# Reading a minibinder interface on a Pycnococcus ankyrin repeat protein

The most distinctive residue at this site is a phenylalanine, the second of an adjacent pair, sitting on a helix in a surface otherwise rich in arginine. It belongs to the target, an ankyrin repeat protein from Pycnococcus provasolii.

Target sequence: MPSPRDAAAARRTNKPSFFEVVDAARADDLPAFRQLLHEYFPDIDDDKTLMRACVEEDRGAGCALHFACDTAARRVVGYILDHAPQSAFNQKARRGGETPLHRVARMCHVGRKCGDDDDEDVVTTKYPYLSLYQELLRRGADPDTLDDQKRRPVDVVVNKGFGWSMGDVRRRVEQLQEEGKVVKK

Starting 67-residue minibinder: MKLNPSKEEIEKILKEVRKEVKKESKGEKLSDEEDKLLMYTVLLRIVGDPEKTAELFKLLKEYEKEQ

Modelled complex:
């Protein structure tokens, strides 16, 4: 008969932890992320102000946007970028100075193997981090921002081949960056 | 990377993770929350796979709890 003690232990008088907010972001659980974020900042009710506070909340390893990028959490990233100020697209993590592009760049090698006759667009869709990198560039993220070790996002790419004729991951990231420049003109 | 590592493999991974966490934090004391966030980020960089990282993080935390 643990009911009264269990009920007392289940009572919460505090906002959720920052870790709980980050967990929802990393899981790409947009409904949970939105709910937890409102509970974390209970006095903020407009999306723009909420997202500004969200991207400024950093315990050292990054804000929620950095952690969403770590797992290619496309829905959460999109939501944050739709409502955050443009400066958030290049938000530096407090420790190490990494931007969202740096976080995505570190993971661009993660994906599924491709056949030799897959074209570059198909390869991008099979590598969710390459797809996210392209989207961040499309939205205006700056590929030339340096982290605290003076590295651009492309400089932190883990260079692995794709198992087809396209070349390595770094070369594909460089190509996406050049494509972004042409489209902008 | 397989998700049923021996205790010896867990110890080796944890040692590497803790070394990198200490380096990234410059030896500063971290709150429990900051420590968990940084530990996860470091582990993700080493493992390179979000699903495997999530499972391995649980194993590392259980191992530390038992120590």
């Amino acid at each position: 008969m643990p009911s009264p003690r269990d009920a007392a232990a289940a009572r919460r008088t505090n906002k959720p932890s920052f870790f709980e907010v980050v967990d929802a972001a990393r899981a790409d659980d947009l409904p949970a992320f939105r709910q937890l974020l409102h509970e974390y900042f209970p006095d903020i009710d407009d999306d723009k102000t909420l997202m500004r506070a969200c991207v400024e909340e950093d315990r050292g390893a990054g804000c929620a946007l950095h952690f969403a990028c770590d797992t290619a959490a496309r829905r959460v990233v999109g939501y944050i970028l739709d409502h955050a100020p443009q400066s958030a697209f290049n938000q530096k993590a407090r420790r190490g100075g990494e931007t969202p592009l740096h976080r995505v760049a570190r993971m661009c090698h993660v994906g599924r193997k491709c056949g030799d006759d897959d074209d570059e667009d198909v390869v991008t869709t099979k590598y969710p981090y390459l797809s996210l990198y392209q989207e961040l560039l499309r939205r205006g993220a700056d590929p030339d921002t340096l982290d605290d070790q003076k590295r651009r996002p492309v400089d932190v790419v883990v260079n692995k081949g794709f198992g087809w004729s396209m070349g390595d991951v770094r070369r594909r990231v460089e190509q996406l960056q050049e494509e972004g420049k042409v489209v902008k003109k | 990377m397989k998700l049923n590592p021996s205790k010896e493999e867990i110890e080796k991974i944890l040692k590497e993770v803790r070394k990198e966490v200490k380096k990234e934090s410059k030896g500063e004391k971290l709150s429990d929350e900051e420590d968990k966030l940084l530990m996860y980020t470091v582990l993700l960089r080493i493992v390179g796979d979000p699903e495997k990282t999530a499972e391995l993080f649980k194993l590392l935390k259980e191992y530390e709890k038992e120590q």

All structures and binding outcomes here were computed, and none was measured.

At the start, the binder's second helix made most of the contacts, reaching from the target's Phe18 and Phe19 across to its Arg106 and Met107. Each variant was built on, and compared with, the best design so far, called the baseline.

## 1. E24D/L37W

What E24D/L37W did, basically, was sharply reduce predicted binding. The binder's Leu37, in helix 2, had nestled among the target's Phe18, Phe19, Val22, Arg59 and Phe67. Tryptophan kept only Phe19 and Phe67 of these while reaching Arg26, and the binder's Glu33 and Lys36 lost contacts too. Position 24, in helix 1, stayed marginal to the interface. Excess bulk at 37 is the likelier cause, although the changes were not separated.

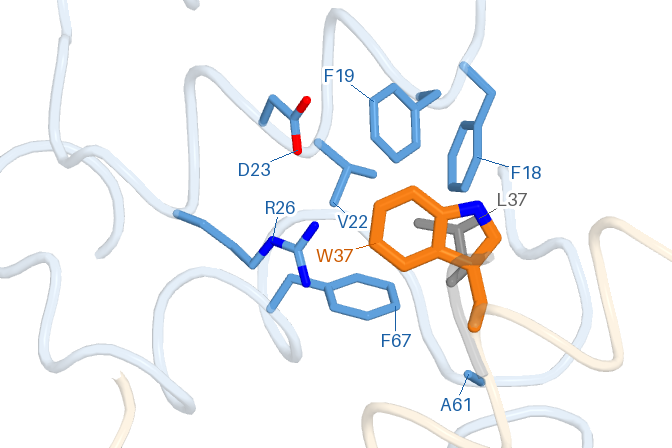
Close-up of L37W, with the old side chain gray, the new one orange and target residues, including Phe18, Phe19, Val22 and Phe67, blue. Each close-up shows one of several predicted models, with close polar atoms joined by dashes; the text counts only contacts that most of the models share.

## 2. Y40N

The Y40N variant's modelled grip was looser than before. Tyr40, in the binder's helix 2, had rested against target Arg26, which the shorter asparagine hardly reached. The binder shifted, losing interactions with the target's Phe18, Phe19 and Arg59. A small polar side chain probably offered too little surface to steady the helix.

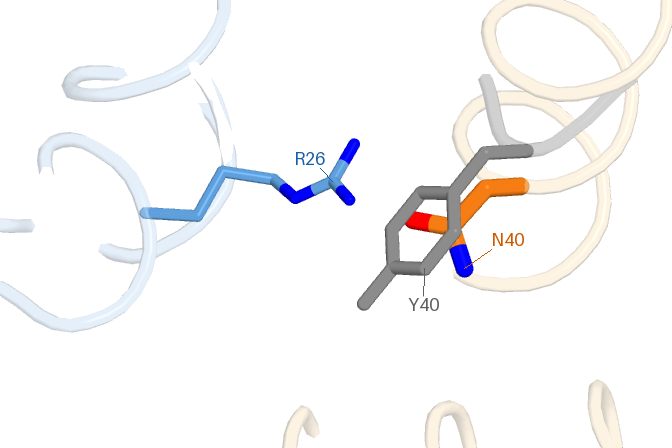
Y40N beside target Arg26.

## 3. P50D

With P50D, predicted binding weakened. Pro50, in the binder's helix 3, had sat against the target's Thr71 and Met107, whereas aspartate only grazed Thr71 and Tyr129. Binder Thr41 gained a hydrogen bond to target Asp70, but binder Glu33 lost its bond to the target's Phe18 backbone. A charged group may have been a poor substitute for proline's nonpolar ring.

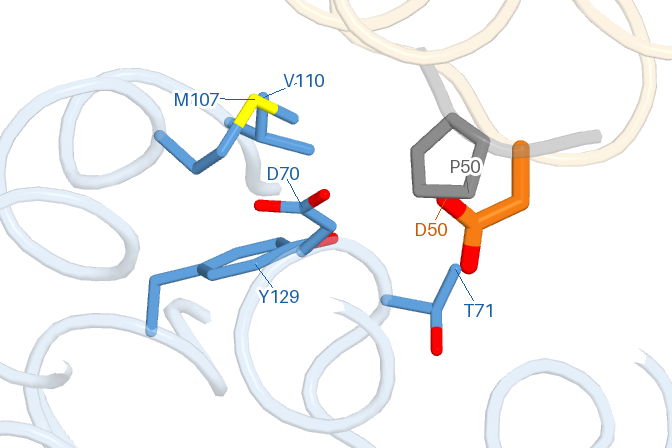
P50D with the target's Asp70, Thr71, Met107 and Tyr129.

## 4. E33D

Computed binding strength for E33D was higher than for the baseline, and the change was carried forward. In helix 2, the binder's Glu33 had leaned on the target's Phe18 and Phe19, hydrogen bonded to their backbones and paired with Arg59. Aspartate kept the Phe18 bond and the salt bridge, while binder Ser25 gained a backbone hydrogen bond to target Arg95. The shorter acid may have fitted more comfortably, but several contacts disappeared, so contacts alone do not explain the gain.

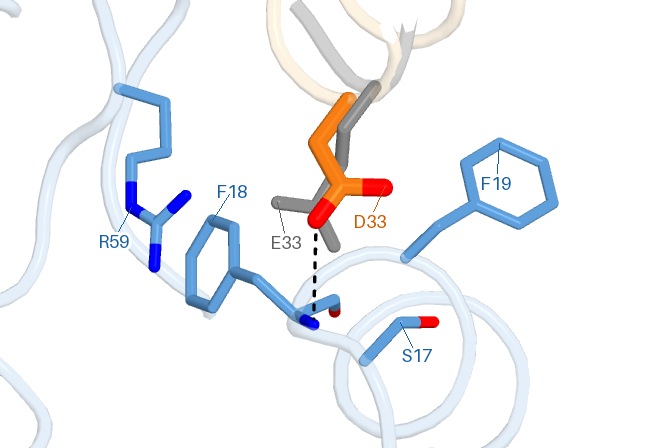
E33D with the target's Ser17, Phe18, Phe19 and Arg59.

## 5. R45M

What R45M did was cut predicted binding heavily. Arg45, in the binder's helix 2, had formed a salt bridge with target Glu98 while lying against the like-charged Arg106. Methionine preserved the Arg106 contact without the repulsion but gave up the bridge, and binder Asp33 lost its bond to target Phe18. The charge pairing was apparently worth more than the repulsion cost.

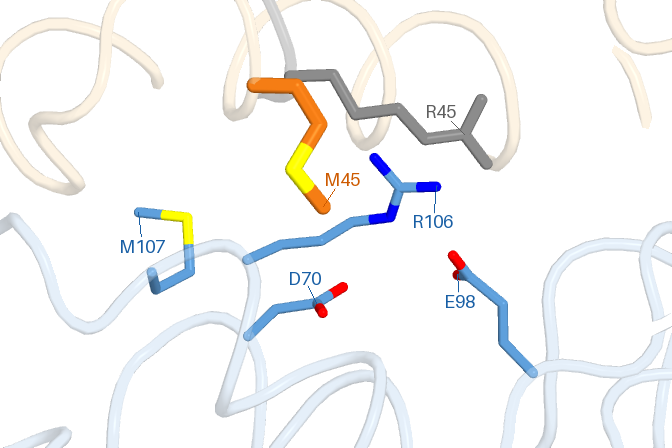
R45M with the target's Asp70, Glu98, Arg106 and Met107.

## 6. R45Y

The R45Y variant's predicted hold was looser than the baseline's. Tyrosine lay against the target's Arg106 and Met107, hydrogen bonded to Arg103 and made a backbone hydrogen bond with Lys160. Those additions may explain why it suffered less than methionine, but it likewise could not form a salt bridge with target Glu98.

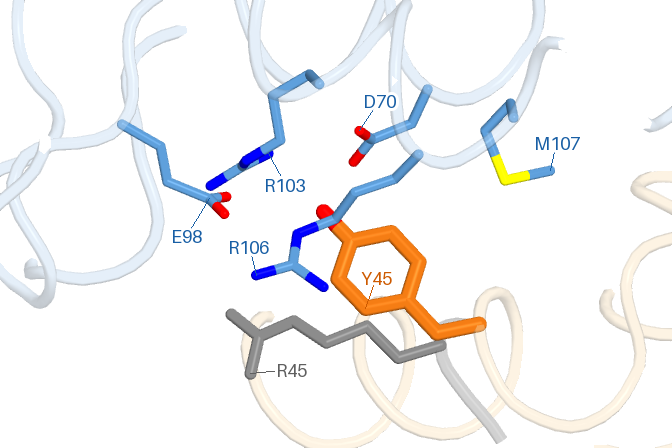
R45Y with the target's Glu98, Arg103, Arg106 and Met107.

## 7. L30P

With L30P, modelled binding weakened greatly. Leu30, in the binder loop before helix 2, had only brushed target Arg95, and proline made no lasting contact. Nearby, however, binder Glu28 lost its salt bridge to Arg95, and binder Asp33 its bond to target Phe18. Proline restricts the backbone, so it plausibly reshaped the loop that positioned both acids.

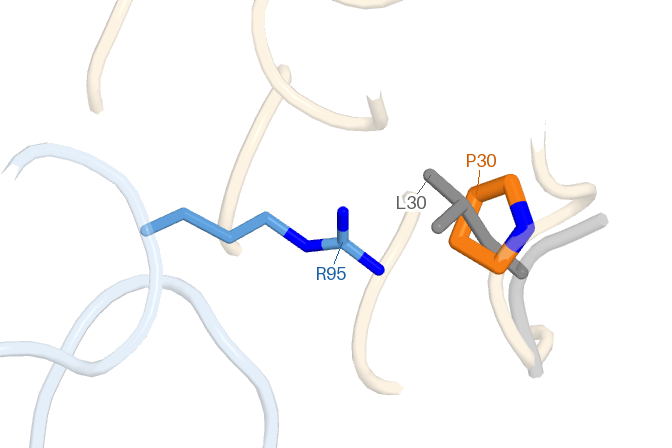
L30P near target Arg95.

## 8. E34D/L44Q

Expected binding strength for E34D/L44Q, both in helix 2, fell below the baseline's. At binder position 34, the shorter acid exchanged salt bridges with the target's Arg94 and Arg95 for a bridge to Arg59. Binder Leu44 had touched the target's Asp70 and Met107; glutamine stayed against Met107 and hydrogen bonded to the Asp70 backbone. The binder's Ser25 and Asp33 also lost their hydrogen bonds. Shorter reach, added polarity or both could have been responsible.

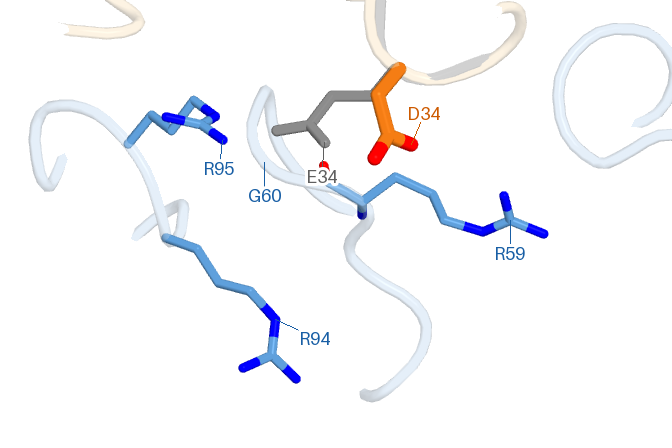
E34D with the target's Arg59, Gly60, Arg94 and Arg95.

## 9. Y40L/A54D

What Y40L/A54D did was boost predicted binding, and both changes joined the baseline. Binder Leu40 retained tyrosine's contact with target Arg26 and added Phe19. In helix 3, where the binder's Ala54 had made no regular contact, aspartate formed a salt bridge with Arg26. This suits arginine's chemistry, with a nonpolar partner for its stem and an acid for its tip, but neither change can take the credit alone.

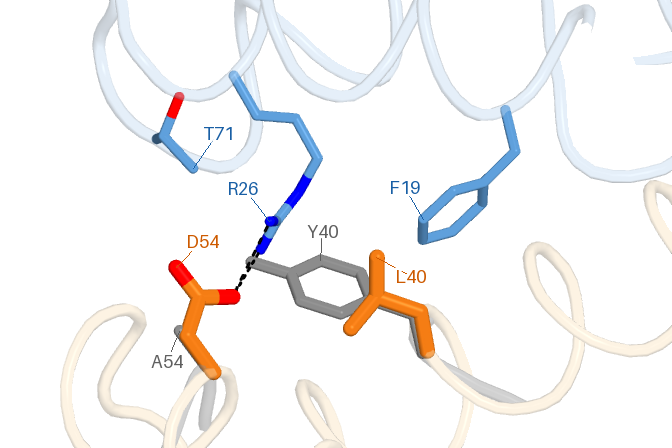
Y40L/A54D with the target's Phe19, Arg26 and Thr71.

## 10. L40F

The L40F variant's computed grip was far looser than before. Phenylalanine still met target Arg26 but lost Phe19. Farther away, binder Ser25 lost its bond to target Arg95, and binder Arg45 no longer rested against target Arg106. Tyrosine had also missed Phe19, suggesting that branched leucine fitted this spot better than a flat ring.

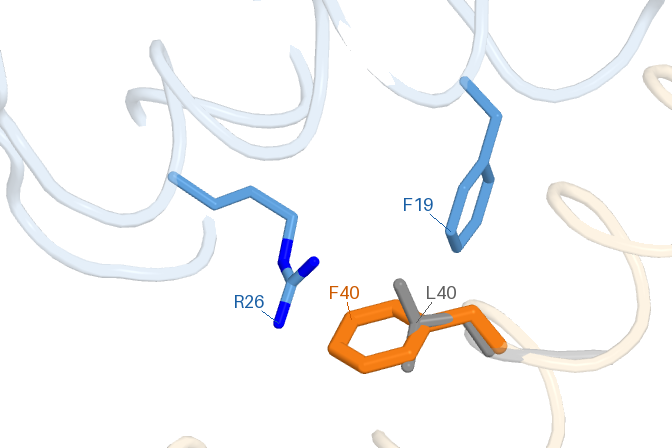
L40F with the target's Phe19 and Arg26.

## 11. E16A

With E16A, predicted binding held roughly steady, and the change was not kept. Neither glutamate nor alanine at this helix 1 position engaged the target consistently. Binder Asp33 picked up contact with target Phe18, without evident benefit.

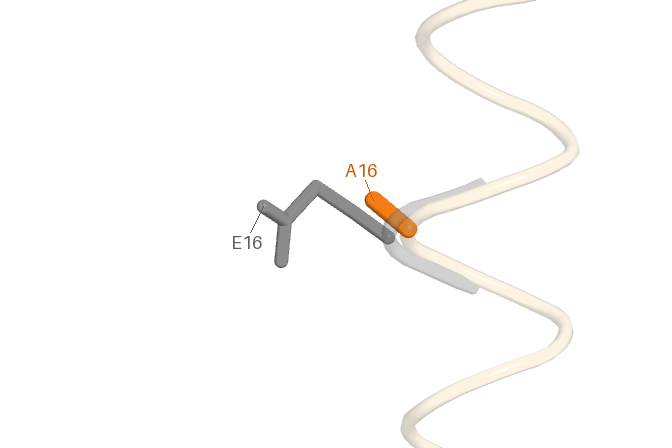
E16A, with no target residue close enough to draw.

## 12. D33K/G48N

Modelled binding strength for D33K/G48N was far below the baseline's. Lysine at binder position 33 lost the hydrogen bond to the target's Phe18 backbone and brought positive charge near Arg59. The binder's Glu34 and Lys36 lost contacts as well. In the loop after helix 2, Gly48 had only skimmed the target, whereas asparagine settled against its His109 with a hydrogen bond. The charge reversal looks the likelier culprit, though it was not tested alone.

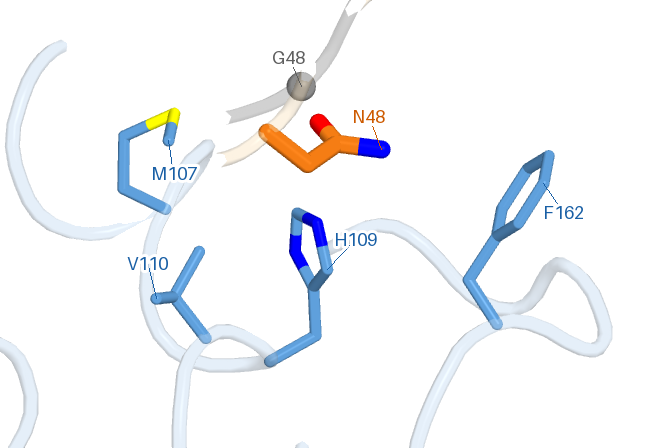
G48N with the target's Met107, His109, Val110 and Phe162.

## 13. S25T/L38E

What S25T/L38E did, basically, was leave predicted binding as it was, so the baseline stayed. In helix 1, threonine replaced binder Ser25's backbone hydrogen bond to target Arg95 with simple packing. In helix 2, glutamate formed a salt bridge to Arg95, which binder Leu38 had scarcely reached. Meanwhile, binder Arg45 lost its bridge to target Glu98, so gains and losses may have cancelled.

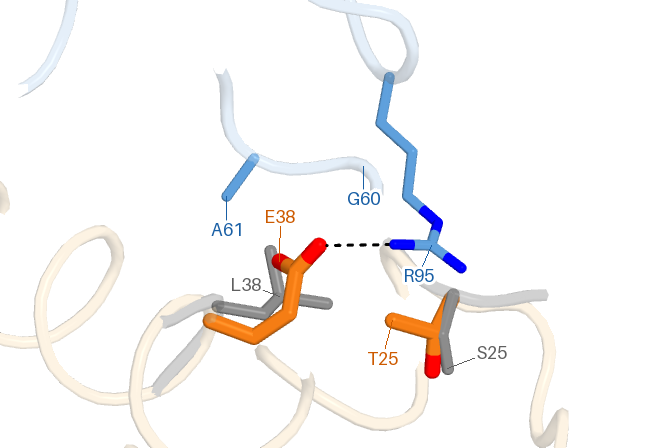
S25T/L38E with the target's Gly60, Ala61 and Arg95.

## 14. I10V

The I10V variant's expected grip was about as tight as before, and isoleucine stayed. This helix 1 position had no persistent target contact with either side chain, and trimming it by a carbon appeared to be tolerated.

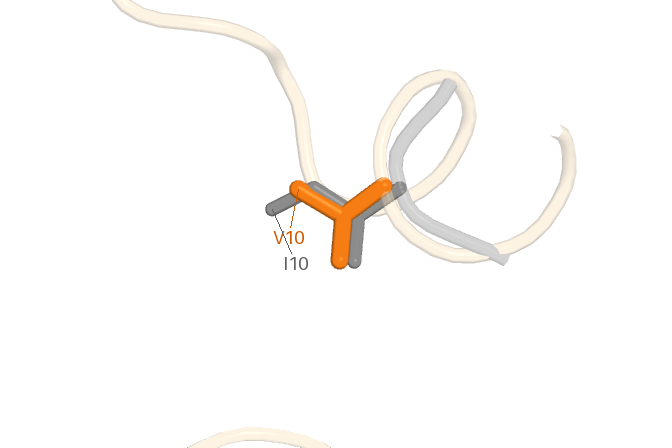
I10V, with no target residue near enough to show.

## 15. K52I/L59K

With K52I/L59K, computed binding was essentially unchanged, and neither change was kept. Both helix 3 positions lacked stable target contacts before and after, which probably explains why exchanging charged and nonpolar side chains mattered little.

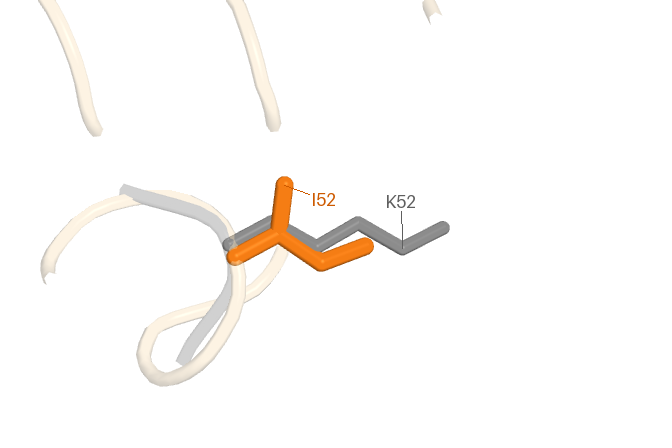
K52I, with no target residue in drawing range.

## The final design and what the target wants

The best design carried E33D/Y40L/A54D. It was predicted to bind far better than the start, with a confidently modelled interface.

Final sequence: MKLNPSKEEIEKILKEVRKEVKKESKGEKLSDDEDKLLMLTVLLRIVGDPEKTDELFKLLKEYEKEQ

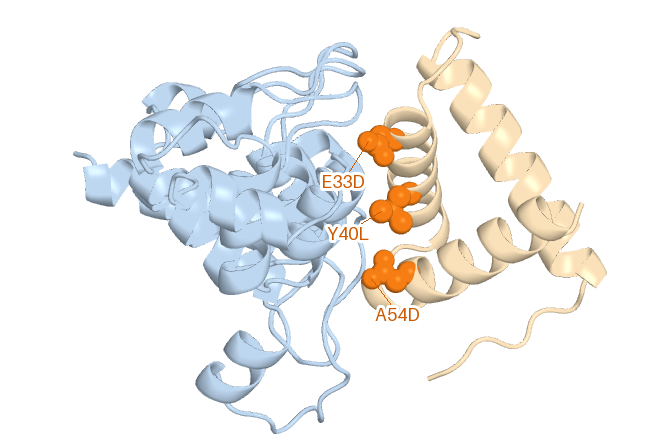
The whole final complex, with the target pale blue, the binder pale orange and the side chains changed by E33D/Y40L/A54D as orange spheres.

The predictions favored medium-sized nonpolar side chains along the binder's helix 2. Leu37 met the target's Phe18, Phe19, Val22 and Phe67, Leu40 met its Phe19 and Arg26, and Leu44 met its Asp70 and Met107. The binder's Lys36 and Phe57 further covered target Phe19.

Around that core, they favored complementary polar groups. These were a short acid at binder position 33 for the target's Phe18 backbone, acids at 28 and 34 for its Arg95, and arginine at 45 for its Glu98. An acid at 54, facing target Arg26, was favored together with binder Leu40.

They argued against asparagine or phenylalanine at binder position 40, methionine or tyrosine at 45, proline at 30 and aspartate at 50. Tryptophan at 37, lysine at 33 and the E34D/L44Q combination also looked worth avoiding, though that evidence came from paired changes. New contacts seldom improved predicted binding when established ones were lost in exchange.